# Mutating a minibinder against ribonuclease P protein component 3

The target is ribonuclease P protein component 3 from Candidatus Naiadarchaeales.

Target sequence: MYDLHNFILTRKEEHAQYFQQFGIRGISVIFENNFDVRKFHELKERYQNLDLISVVEVVAERKGEVKKAIDKFRNQVDLIIVNARDTRAMRAAAEFSPIDFIAHAFVDQTAARDCAVNNVALEFDVADFLGVYGMKRATLISKLQFNLDLARKYKIPIILASGAQNVYGLRNATQIIAFAETLGFKHDEAKAAVLRNPFELVKRNRERRKGIEIAEGVKIVRE

Starting binder: MTEEEIEKKAEELKKEAKELIKKYRETGSKEIFERLLEIEAQLIIYGGYDEFSKPLTIEVILGRS

The predicted pose of the binder on its target:
């Protein structure tokens, strides 16, 4: 399983010892508004049996800040994503084709249409539900189901991830698929969101970067 | 779904999980394990995570790997 929205390697590295028990093969290394290339390579050396995915998560107030982050980091990392919870320019993020997914994606119909046109996936964390109770949980369920309907309407890829910050947030593929089905995903939609879509996104971006490096005569890893 | 429907679902699942945890500890049944994983995922939605998810994650998944 590729878990593209997991914070353990940057926030609770001692819990990385549990990845195998959850069937994790590929895992995100997430940097907020930055990319620490030295830290990423240190982690790659330490976890050679895992496919580590370099991720810049953009948190920005303005459209121009999102664009600047894309221009700076796009060719240095596997994924650029936008945190919709903490980014006031969320609709602008949907307009930028170089971003890969919107995390905590709570989009309206206009933003959903833009995501479809620009190949921006919608991402949701299991962890979003772990501290939410009562009416807030019922609202969160409804919002996610509304976005599932928009994703069906506009054929937007959905990515499901753990959102884990420690071992208690870790989920295996069976658990995330069952979570998705409980929310109203069809079985094939749930499998795609957990297994196919995350893997294909990483593969696509690595092929894009490889094509740029061949054309520019630069190595696969840039400073 | 209404808040009352969510709470009723959660109570039904918690009751089933309590019985299945006992049976799993006695038998190690793969089918019971898979049902417990499914129940945990449902309880994340319906509001029972803290009571059952920690035991399932720690005692079942981590202890079995």
């Amino acid at each position: 399983m590729y878990d593209l929205h997991n914070f353990i390697l940057t926030r609770k590295e001692e819990h990385a010892q549990y990845f195998q028990q959850f069937g994790i093969r590929g895992i995100s290394v997430i940097f907020e508004n930055n990319f620490d290339v030295r830290k990423f390579h240190e982690l790659k050396e330490r976890y050679q049996n895992l496919d580590l995915i370099s991720v810049v998560e953009v948190v920005a107030e303005r459209k121009g800040e999102v664009k600047k982050a894309i221009d700076k980091f796009r060719n240095q990392v596997d994924l650029i994503i936008v945190n919709a919870r903490d980014t006031r320019a969320m609709r602008a993020a949907a307009e930028f084709s170089p971003i890969d997914f919107i995390a905590h994606a709570f989009v309206d119909q206009t933003a959903a249409r833009d995501c479809a046109v620009n190949n921006v996936a919608l991402e949701f964390d299991v962890a979003d539900f772990l501290g939410v109770y009562g009416m807030k949980r019922a609202t969160l369920i409804s919002k996610l189901q509304f976005n599932l309907d928009l994703a069906r309407k506009y054929k937007i890829p959905i990515i499901l991830a753990s959102g884990a910050q420690n071992v208690y947030g870790l989920r295996n593929a069976t658990q995330i698929i069952a979570f998705a089905e409980t929310l109203g995903f069809k079985h094939d939609e749930a499998k795609a969101a957990v297994l196919r879509n995350p893997f294909e996104l990483v593969k696509r971006n690595r092929e894009r970067r490889k094509g740029i490096e061949i054309a520019e005569g630069v190595k696969i890893v840039r400073e | 779904m209404t808040e009352e429907e969510i709470e009723k679902k959660a109570e039904e699942l918690k009751k089933e999980a309590k019985e299945l945890i006992k049976k799993y500890r006695e038998t190690g049944s793969k089918e019971i394990f898979e049902r417990l994983l499914e129940i945990e995922a449902q309880l994340i939605i319906y509001g029972g995570y803290d009571e059952f998810s920690k035991p399932l994650t720690i005692e079942v998944i981590l202890g079995r790997s």

All structures and binding outcomes here are computed predictions, not measurements.

## Glu3Leu, Ala41Arg and Leu62Met

Q: The binder's Glu3 touches the target's Gly134, Ala41 meets Ala178 and Phe179, and Leu62 meets Tyr18, Phe22 and Val167. What follows from Glu3Leu, Ala41Arg and Leu62Met together?

A: The modelled interaction gets much weaker, with no reliable placement of the binder. Arginine may crowd the alanine's site, but no mutation is isolated.

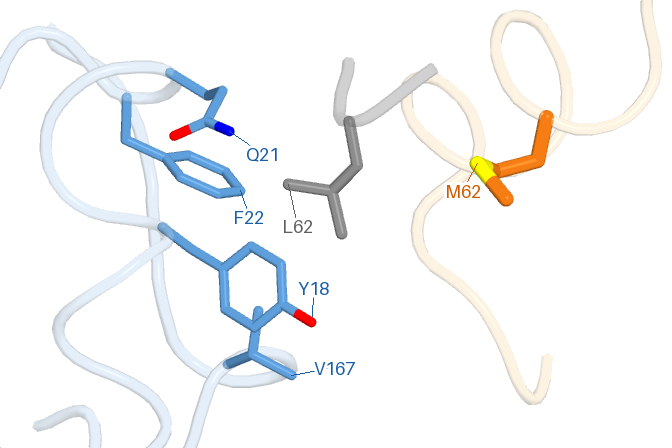
Leu62Met near the target's Tyr18, Phe22 and Val167, with the variant laid onto the earlier pose (old side chain gray, new orange, target residues blue). Here and below, any dashes link polar atoms that lie close in one sampled model; the discussion ignores those that don't recur across predictions.

## Leu37Trp, Ser53Ala and Ser65Asp

Q: Leu37 rests against the target's Thr174 and Gln175, Ser53 has no lasting contact, and Ser65 grazes the target's Gln21. How do Leu37Trp, Ser53Ala and Ser65Asp fare together?

A: They weaken the modelled interaction and leave the pose uncertain. Tryptophan's bulk is one suspect, though any of them could be responsible.

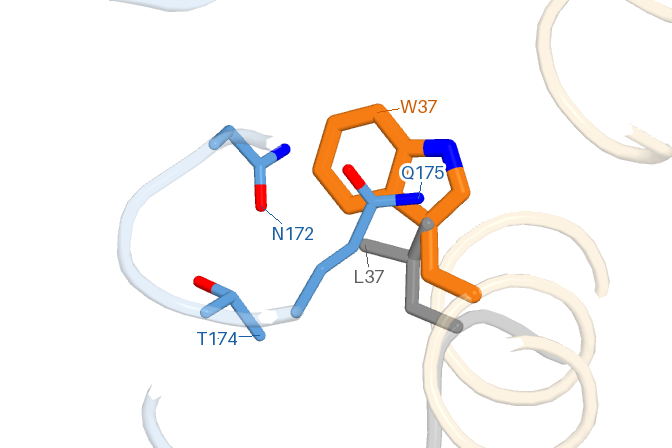
Leu37Trp beside the target's Asn172, Thr174 and Gln175.

## Ile45Phe

Q: On the binder's second helix, Ile45 nestles among the target's Phe129, Ile141, Phe179, Thr182 and Leu183. What does Ile45Phe do?

A: The modelled interaction gets weaker, and no dependable pose emerges. Phenylalanine suits a greasy pocket chemically, so its size or shape is the likelier problem.

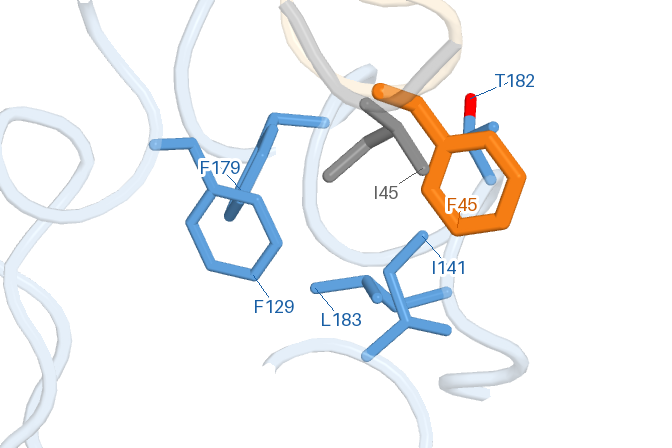
Ile45Phe among the target's Phe129, Ile141, Phe179, Thr182 and Leu183.

## Ile45Tyr

Q: How about Ile45Tyr, in that same hydrophobic pocket?

A: Here the modelled interaction is far weaker, again without a trustworthy pose. Tyrosine probably adds the cost of burying a hydroxyl to an awkward ring.

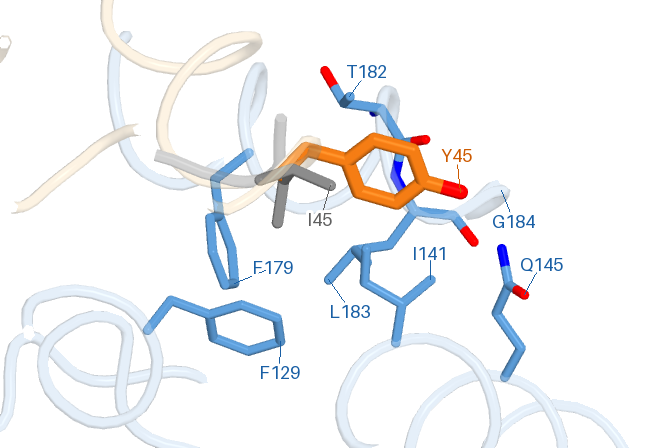
Ile45Tyr near the target's Phe129, Ile141 and Phe179, with the variant laid onto the earlier pose.

## Glu38Ile

Q: Glu38, also on the second helix, only brushes the target's Ala178. What comes of Glu38Ile?

A: The modelled interaction gets much stronger, and this variant becomes the incumbent. Ile38 settles against Ala178, while the binder's Ile6 and Ile61 reach the target's Ile141 and Gln21, respectively. A hydrocarbon side chain presumably covers alanine's methyl group better than a charged one.

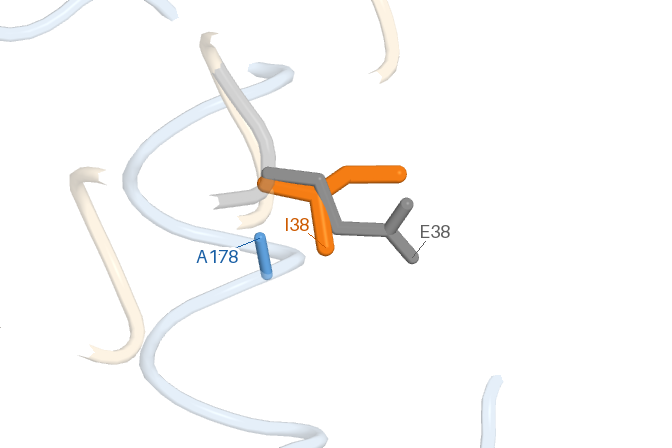
Glu38Ile beside the target's Ala178.

## Ile45Trp

Q: In the incumbent, Ile45 fills its pocket and makes a backbone hydrogen bond to the target's Arg137. What happens with Ile45Trp?

A: A much weaker modelled interaction results, with the pose unresolved. Every aromatic tried here loses ground, suggesting a pocket too tight for rings.

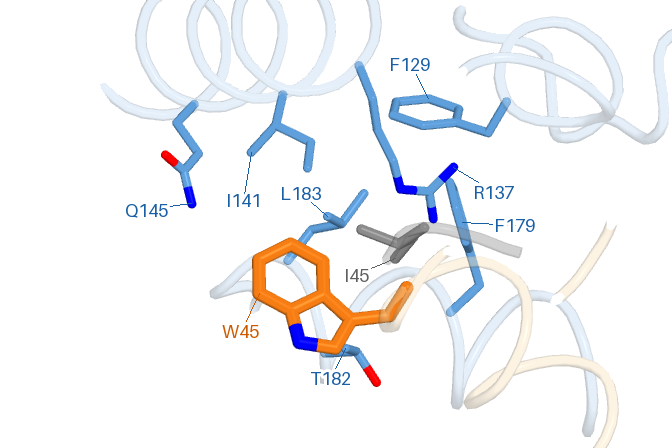
Ile45Trp among the target's Phe129, Arg137, Ile141 and Phe179.

## Glu34Asn

Q: Glu34, on the second helix, skims the target's Thr174. Does Glu34Asn matter?

A: The modelled interaction is essentially unchanged, so the incumbent stays. Asn34 finds no steady partner, although the binder's Ala41 picks up the target's Gln175. Position 34 seems peripheral.

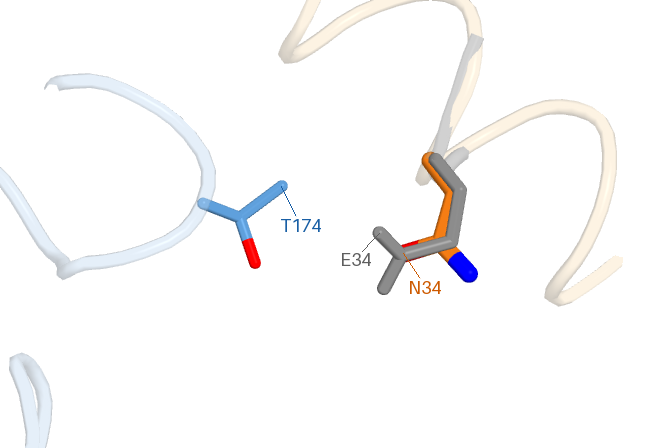
Glu34Asn near the target's Thr174.

## Glu3Lys

Q: On the first helix, Glu3 lies against the target's Gly134. What does reversing its charge with Glu3Lys do?

A: The modelled interaction holds about level, and the mutation is not kept. Lys3 merely grazes the target's Met135, so charge appears to matter little here.

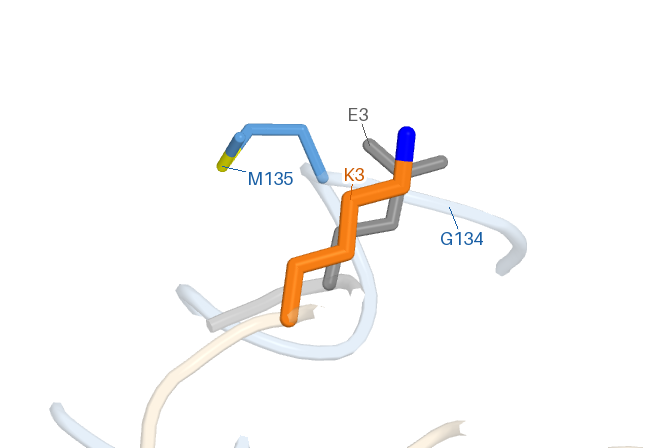
Glu3Lys near the target's Gly134 and Met135.

## Thr57Tyr

Q: Thr57, on the third helix, hardly reaches the target's Gln175. What is the effect of Thr57Tyr?

A: The modelled interaction gets stronger, giving a new incumbent. Tyr57 lies against the target's Phe22, Tyr168 and Arg171 and hydrogen-bonds to the backbone of Val167 and Leu170. The binder's Glu40 also gains a salt bridge with Arg171, while Ile6 and Gln42 lose contacts. The ring probably fills space that threonine leaves empty, with its hydroxyl as an anchor.

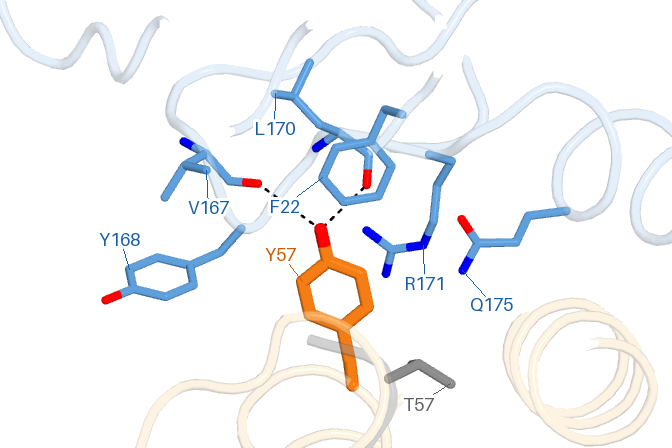
Thr57Tyr near the target's Phe22, Val167, Tyr168, Leu170 and Arg171, with the old binder laid onto the new pose.

## Glu40Phe

Q: Glu40 now pairs with the target's Arg171 and hydrogen-bonds to Gln175. Where does Glu40Phe lead?

A: It leads to a weaker modelled interaction. Phe40 holds no steady contact, and the binder's Tyr57 loses its links to the target's Val167 and Tyr168. A nonpolar ring cannot replace the carboxylate's bonds, which likely explains the loss.

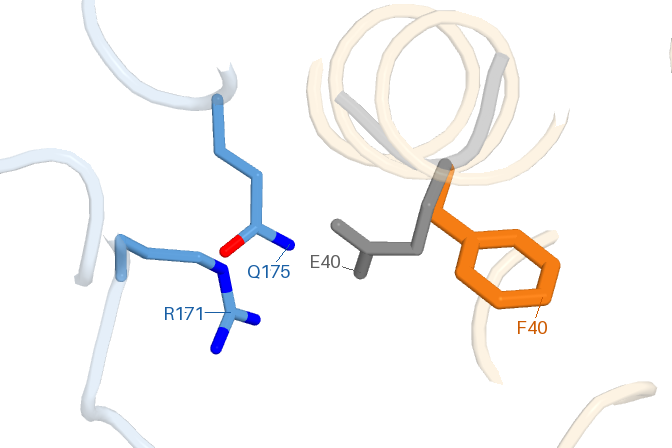
Glu40Phe beside the target's Arg171 and Gln175.

## Glu40Asp

Q: And if Glu40Asp shortens that partner of the target's Arg171 and Gln175?

A: The modelled interaction stays about the same, and the incumbent keeps Glu40. Aspartate preserves both the salt bridge and the hydrogen bond while other contacts shuffle. The acidic group apparently matters more than its reach.

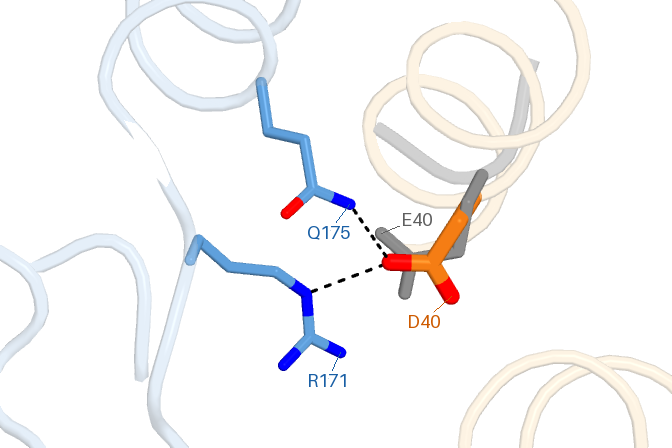
Glu40Asp beside the target's Arg171 and Gln175.

## Leu62Phe

Q: On the third helix, Leu62 sits against the target's Tyr18, Phe22 and Tyr168. How does Leu62Phe fare?

A: The modelled interaction weakens sharply. Phe62 touches Tyr18 and Val167 but leaves Phe22 and Tyr168, and the binder's Tyr49 and Arg64 lose hydrogen bonds. The rigid ring may shift the helix.

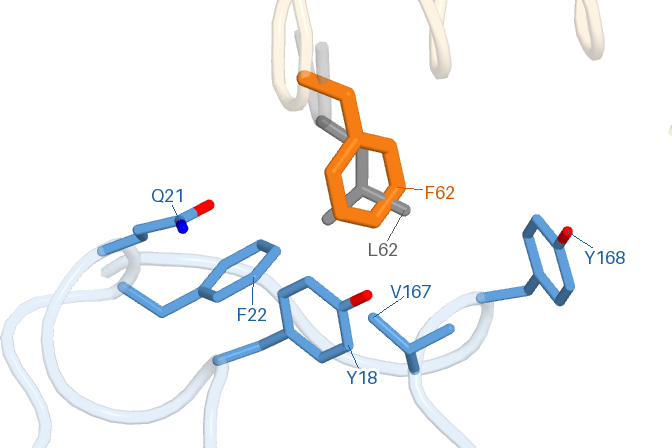
Leu62Phe near the target's Tyr18, Phe22, Val167 and Tyr168.

## Tyr57Leu

Q: Tyr57 contacts the target's Phe22, Tyr168 and Arg171 and bonds to the nearby backbone. What does Tyr57Leu change?

A: The modelled interaction becomes far weaker. Leu57, like the original threonine, only brushes the target's Gln175. Hydrophobicity alone seems insufficient without tyrosine's length, ring and hydroxyl.

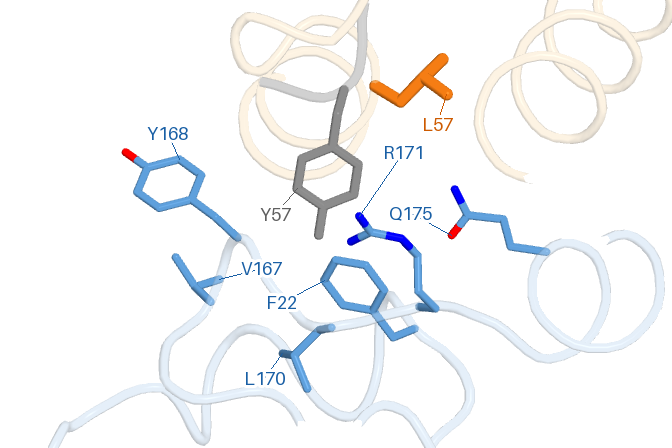
Tyr57Leu near the target's Phe22, Tyr168, Arg171 and Gln175.

## Glu40Gln, Tyr49Phe and Arg64Tyr

Q: Glu40 bonds to the target's Arg171 and Gln175. In the binder's loops, Tyr49 touches the target's Leu130 and makes a backbone hydrogen bond to Tyr133, while Arg64 leans on and hydrogen-bonds to Tyr168. What follows from Glu40Gln, Tyr49Phe and Arg64Tyr?

A: Together they make the modelled interaction much weaker. Gln40 hydrogen-bonds to both partners but lacks the salt bridge, Phe49 retains its contacts, and Tyr64 moves to the target's Tyr18. Losing the charge pair or the hold on Tyr168 could each contribute.

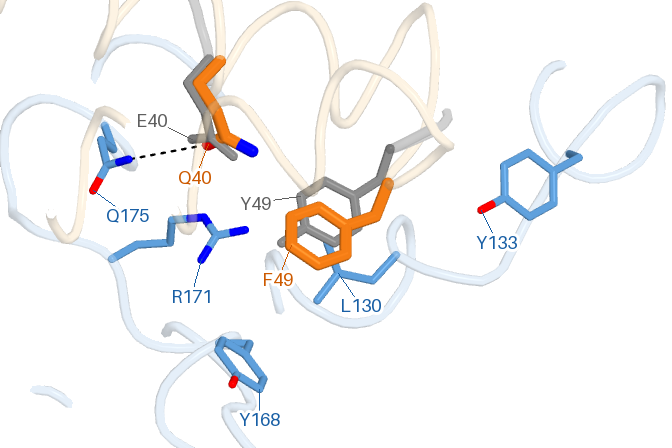
Tyr49Phe and Glu40Gln with the target's Leu130, Tyr133, Arg171 and Gln175.

## Arg64Lys

Q: Arg64 rests on and hydrogen-bonds to the target's Tyr168. What about Arg64Lys alone?

A: The modelled interaction gets weaker. Lys64 bonds to the target's Tyr18 instead. Since the charge is preserved, arginine's flat guanidinium group is probably what suits Tyr168.

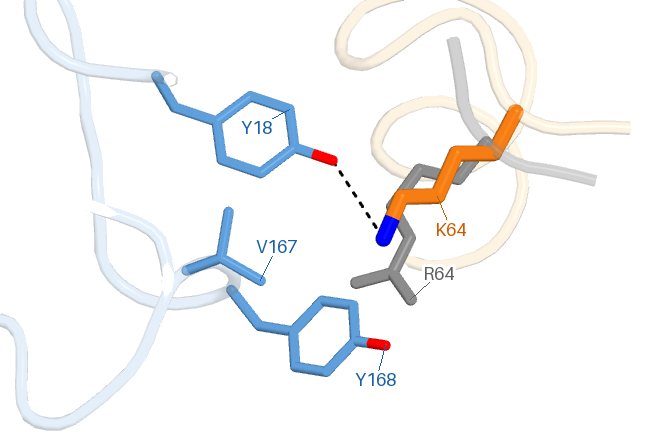
Arg64Lys near the target's Tyr18, Val167 and Tyr168.

## Glu3Met, Ile44Leu and Tyr46Phe

Q: Glu3 now just grazes the target's Gly134. On the second helix, Ile44 meets the target's Val126, Phe129, Leu130 and Phe179, while Tyr46 touches Thr182 and makes a backbone hydrogen bond to Arg137. What do Glu3Met, Ile44Leu and Tyr46Phe bring?

A: They strengthen the modelled interaction, and all enter the incumbent. Met3 lies against the target's Gly134 and Met135, Leu44 makes only light contacts, and Phe46 keeps tyrosine's partners. The binder's Glu40 also rests against the target's Arg171. Methionine's nonpolar contact may help, but the credit cannot be divided.

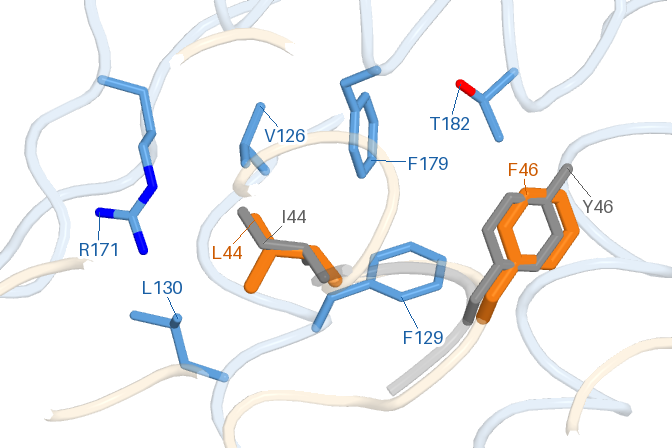
Ile44Leu and Tyr46Phe with the target's Val126, Phe129, Leu130, Phe179 and Thr182.

## Ile58Phe

Q: Ile58, on the third helix, touches the target's Tyr168. What is the result of Ile58Phe?

A: The modelled interaction is much weaker. Phe58 adds the target's Tyr18, Phe22 and Val167 as neighbors, but the binder's Phe46 and Tyr49 lose their backbone hydrogen bonds. The ring may wedge in and tilt the binder, so more local contact need not help.

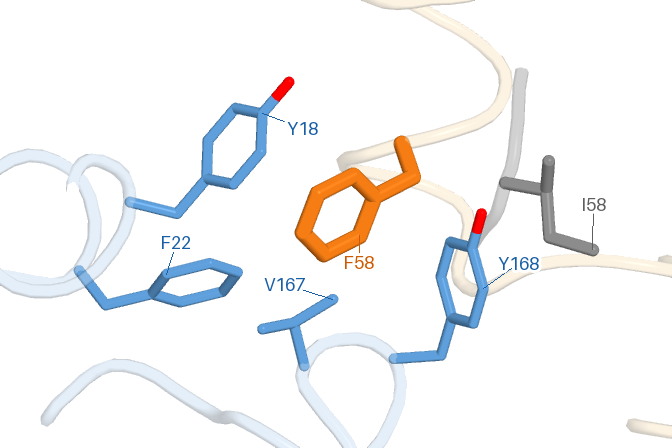
Ile58Phe among the target's Tyr18, Phe22, Val167 and Tyr168.

## Ile38Phe

Q: Ile38 covers the target's Ala178. How does Ile38Phe compare?

A: It gives a far weaker modelled interaction, and the incumbent stands. Phe38 still touches Ala178, and the binder's Glu40 merely loses some packing with the target's Arg171. These contacts do not explain so large a drop.

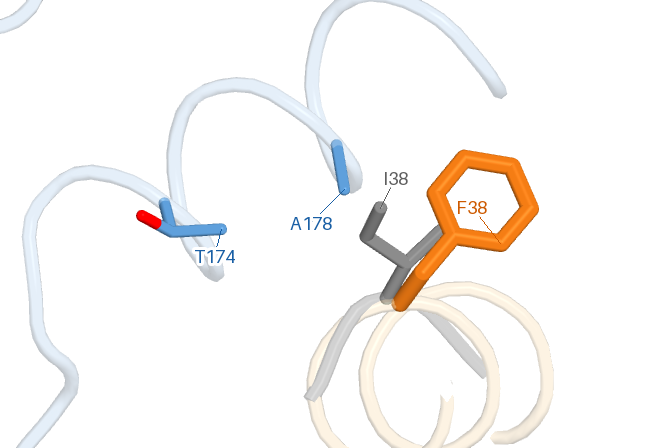
Ile38Phe beside the target's Thr174 and Ala178.

## What this target wants

The best design carries Glu3Met, Glu38Ile, Ile44Leu, Tyr46Phe and Thr57Tyr. Its modelled interaction is far stronger than the starting binder's, and its interface is confidently predicted.

Final binder: MTMEEIEKKAEELKKEAKELIKKYRETGSKEIFERLLIIEAQLLIFGGYDEFSKPLYIEVILGRS

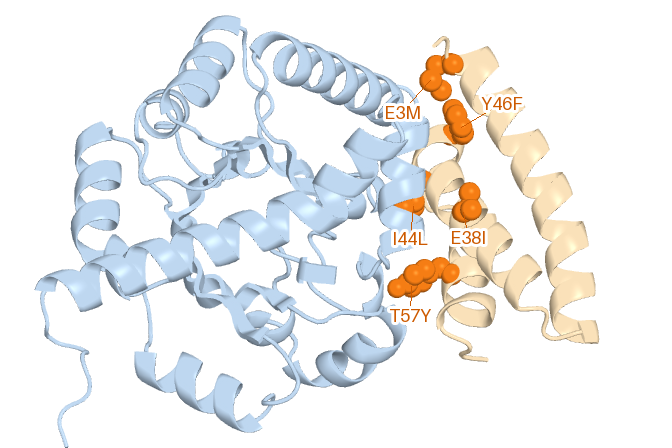
The whole final complex, with the target pale blue, the binder pale orange and side chains that differ from the start as orange spheres.

On the binder's second helix, the predictions favor isoleucine at 45, in the pocket around the target's Phe129 and Phe179, and isoleucine at 38, over Ala178. Position 40 does best with an acid, glutamate or aspartate, facing the target's Arg171 and Gln175.

On the third helix, they favor tyrosine at 57, reaching the backbone of the target's Val167 and Leu170, with aliphatic Ile58 and Leu62 against the target's aromatic patch. Just beyond, arginine is preferred to lysine at 64. Positions 3 and 34 look more tolerant, and Met3, Leu44 and Phe46 are supported only as a set.

The predictions argue against removing the acid at 40, shrinking Tyr57, or putting aromatic rings at 38, 40, 45, 58 or 62.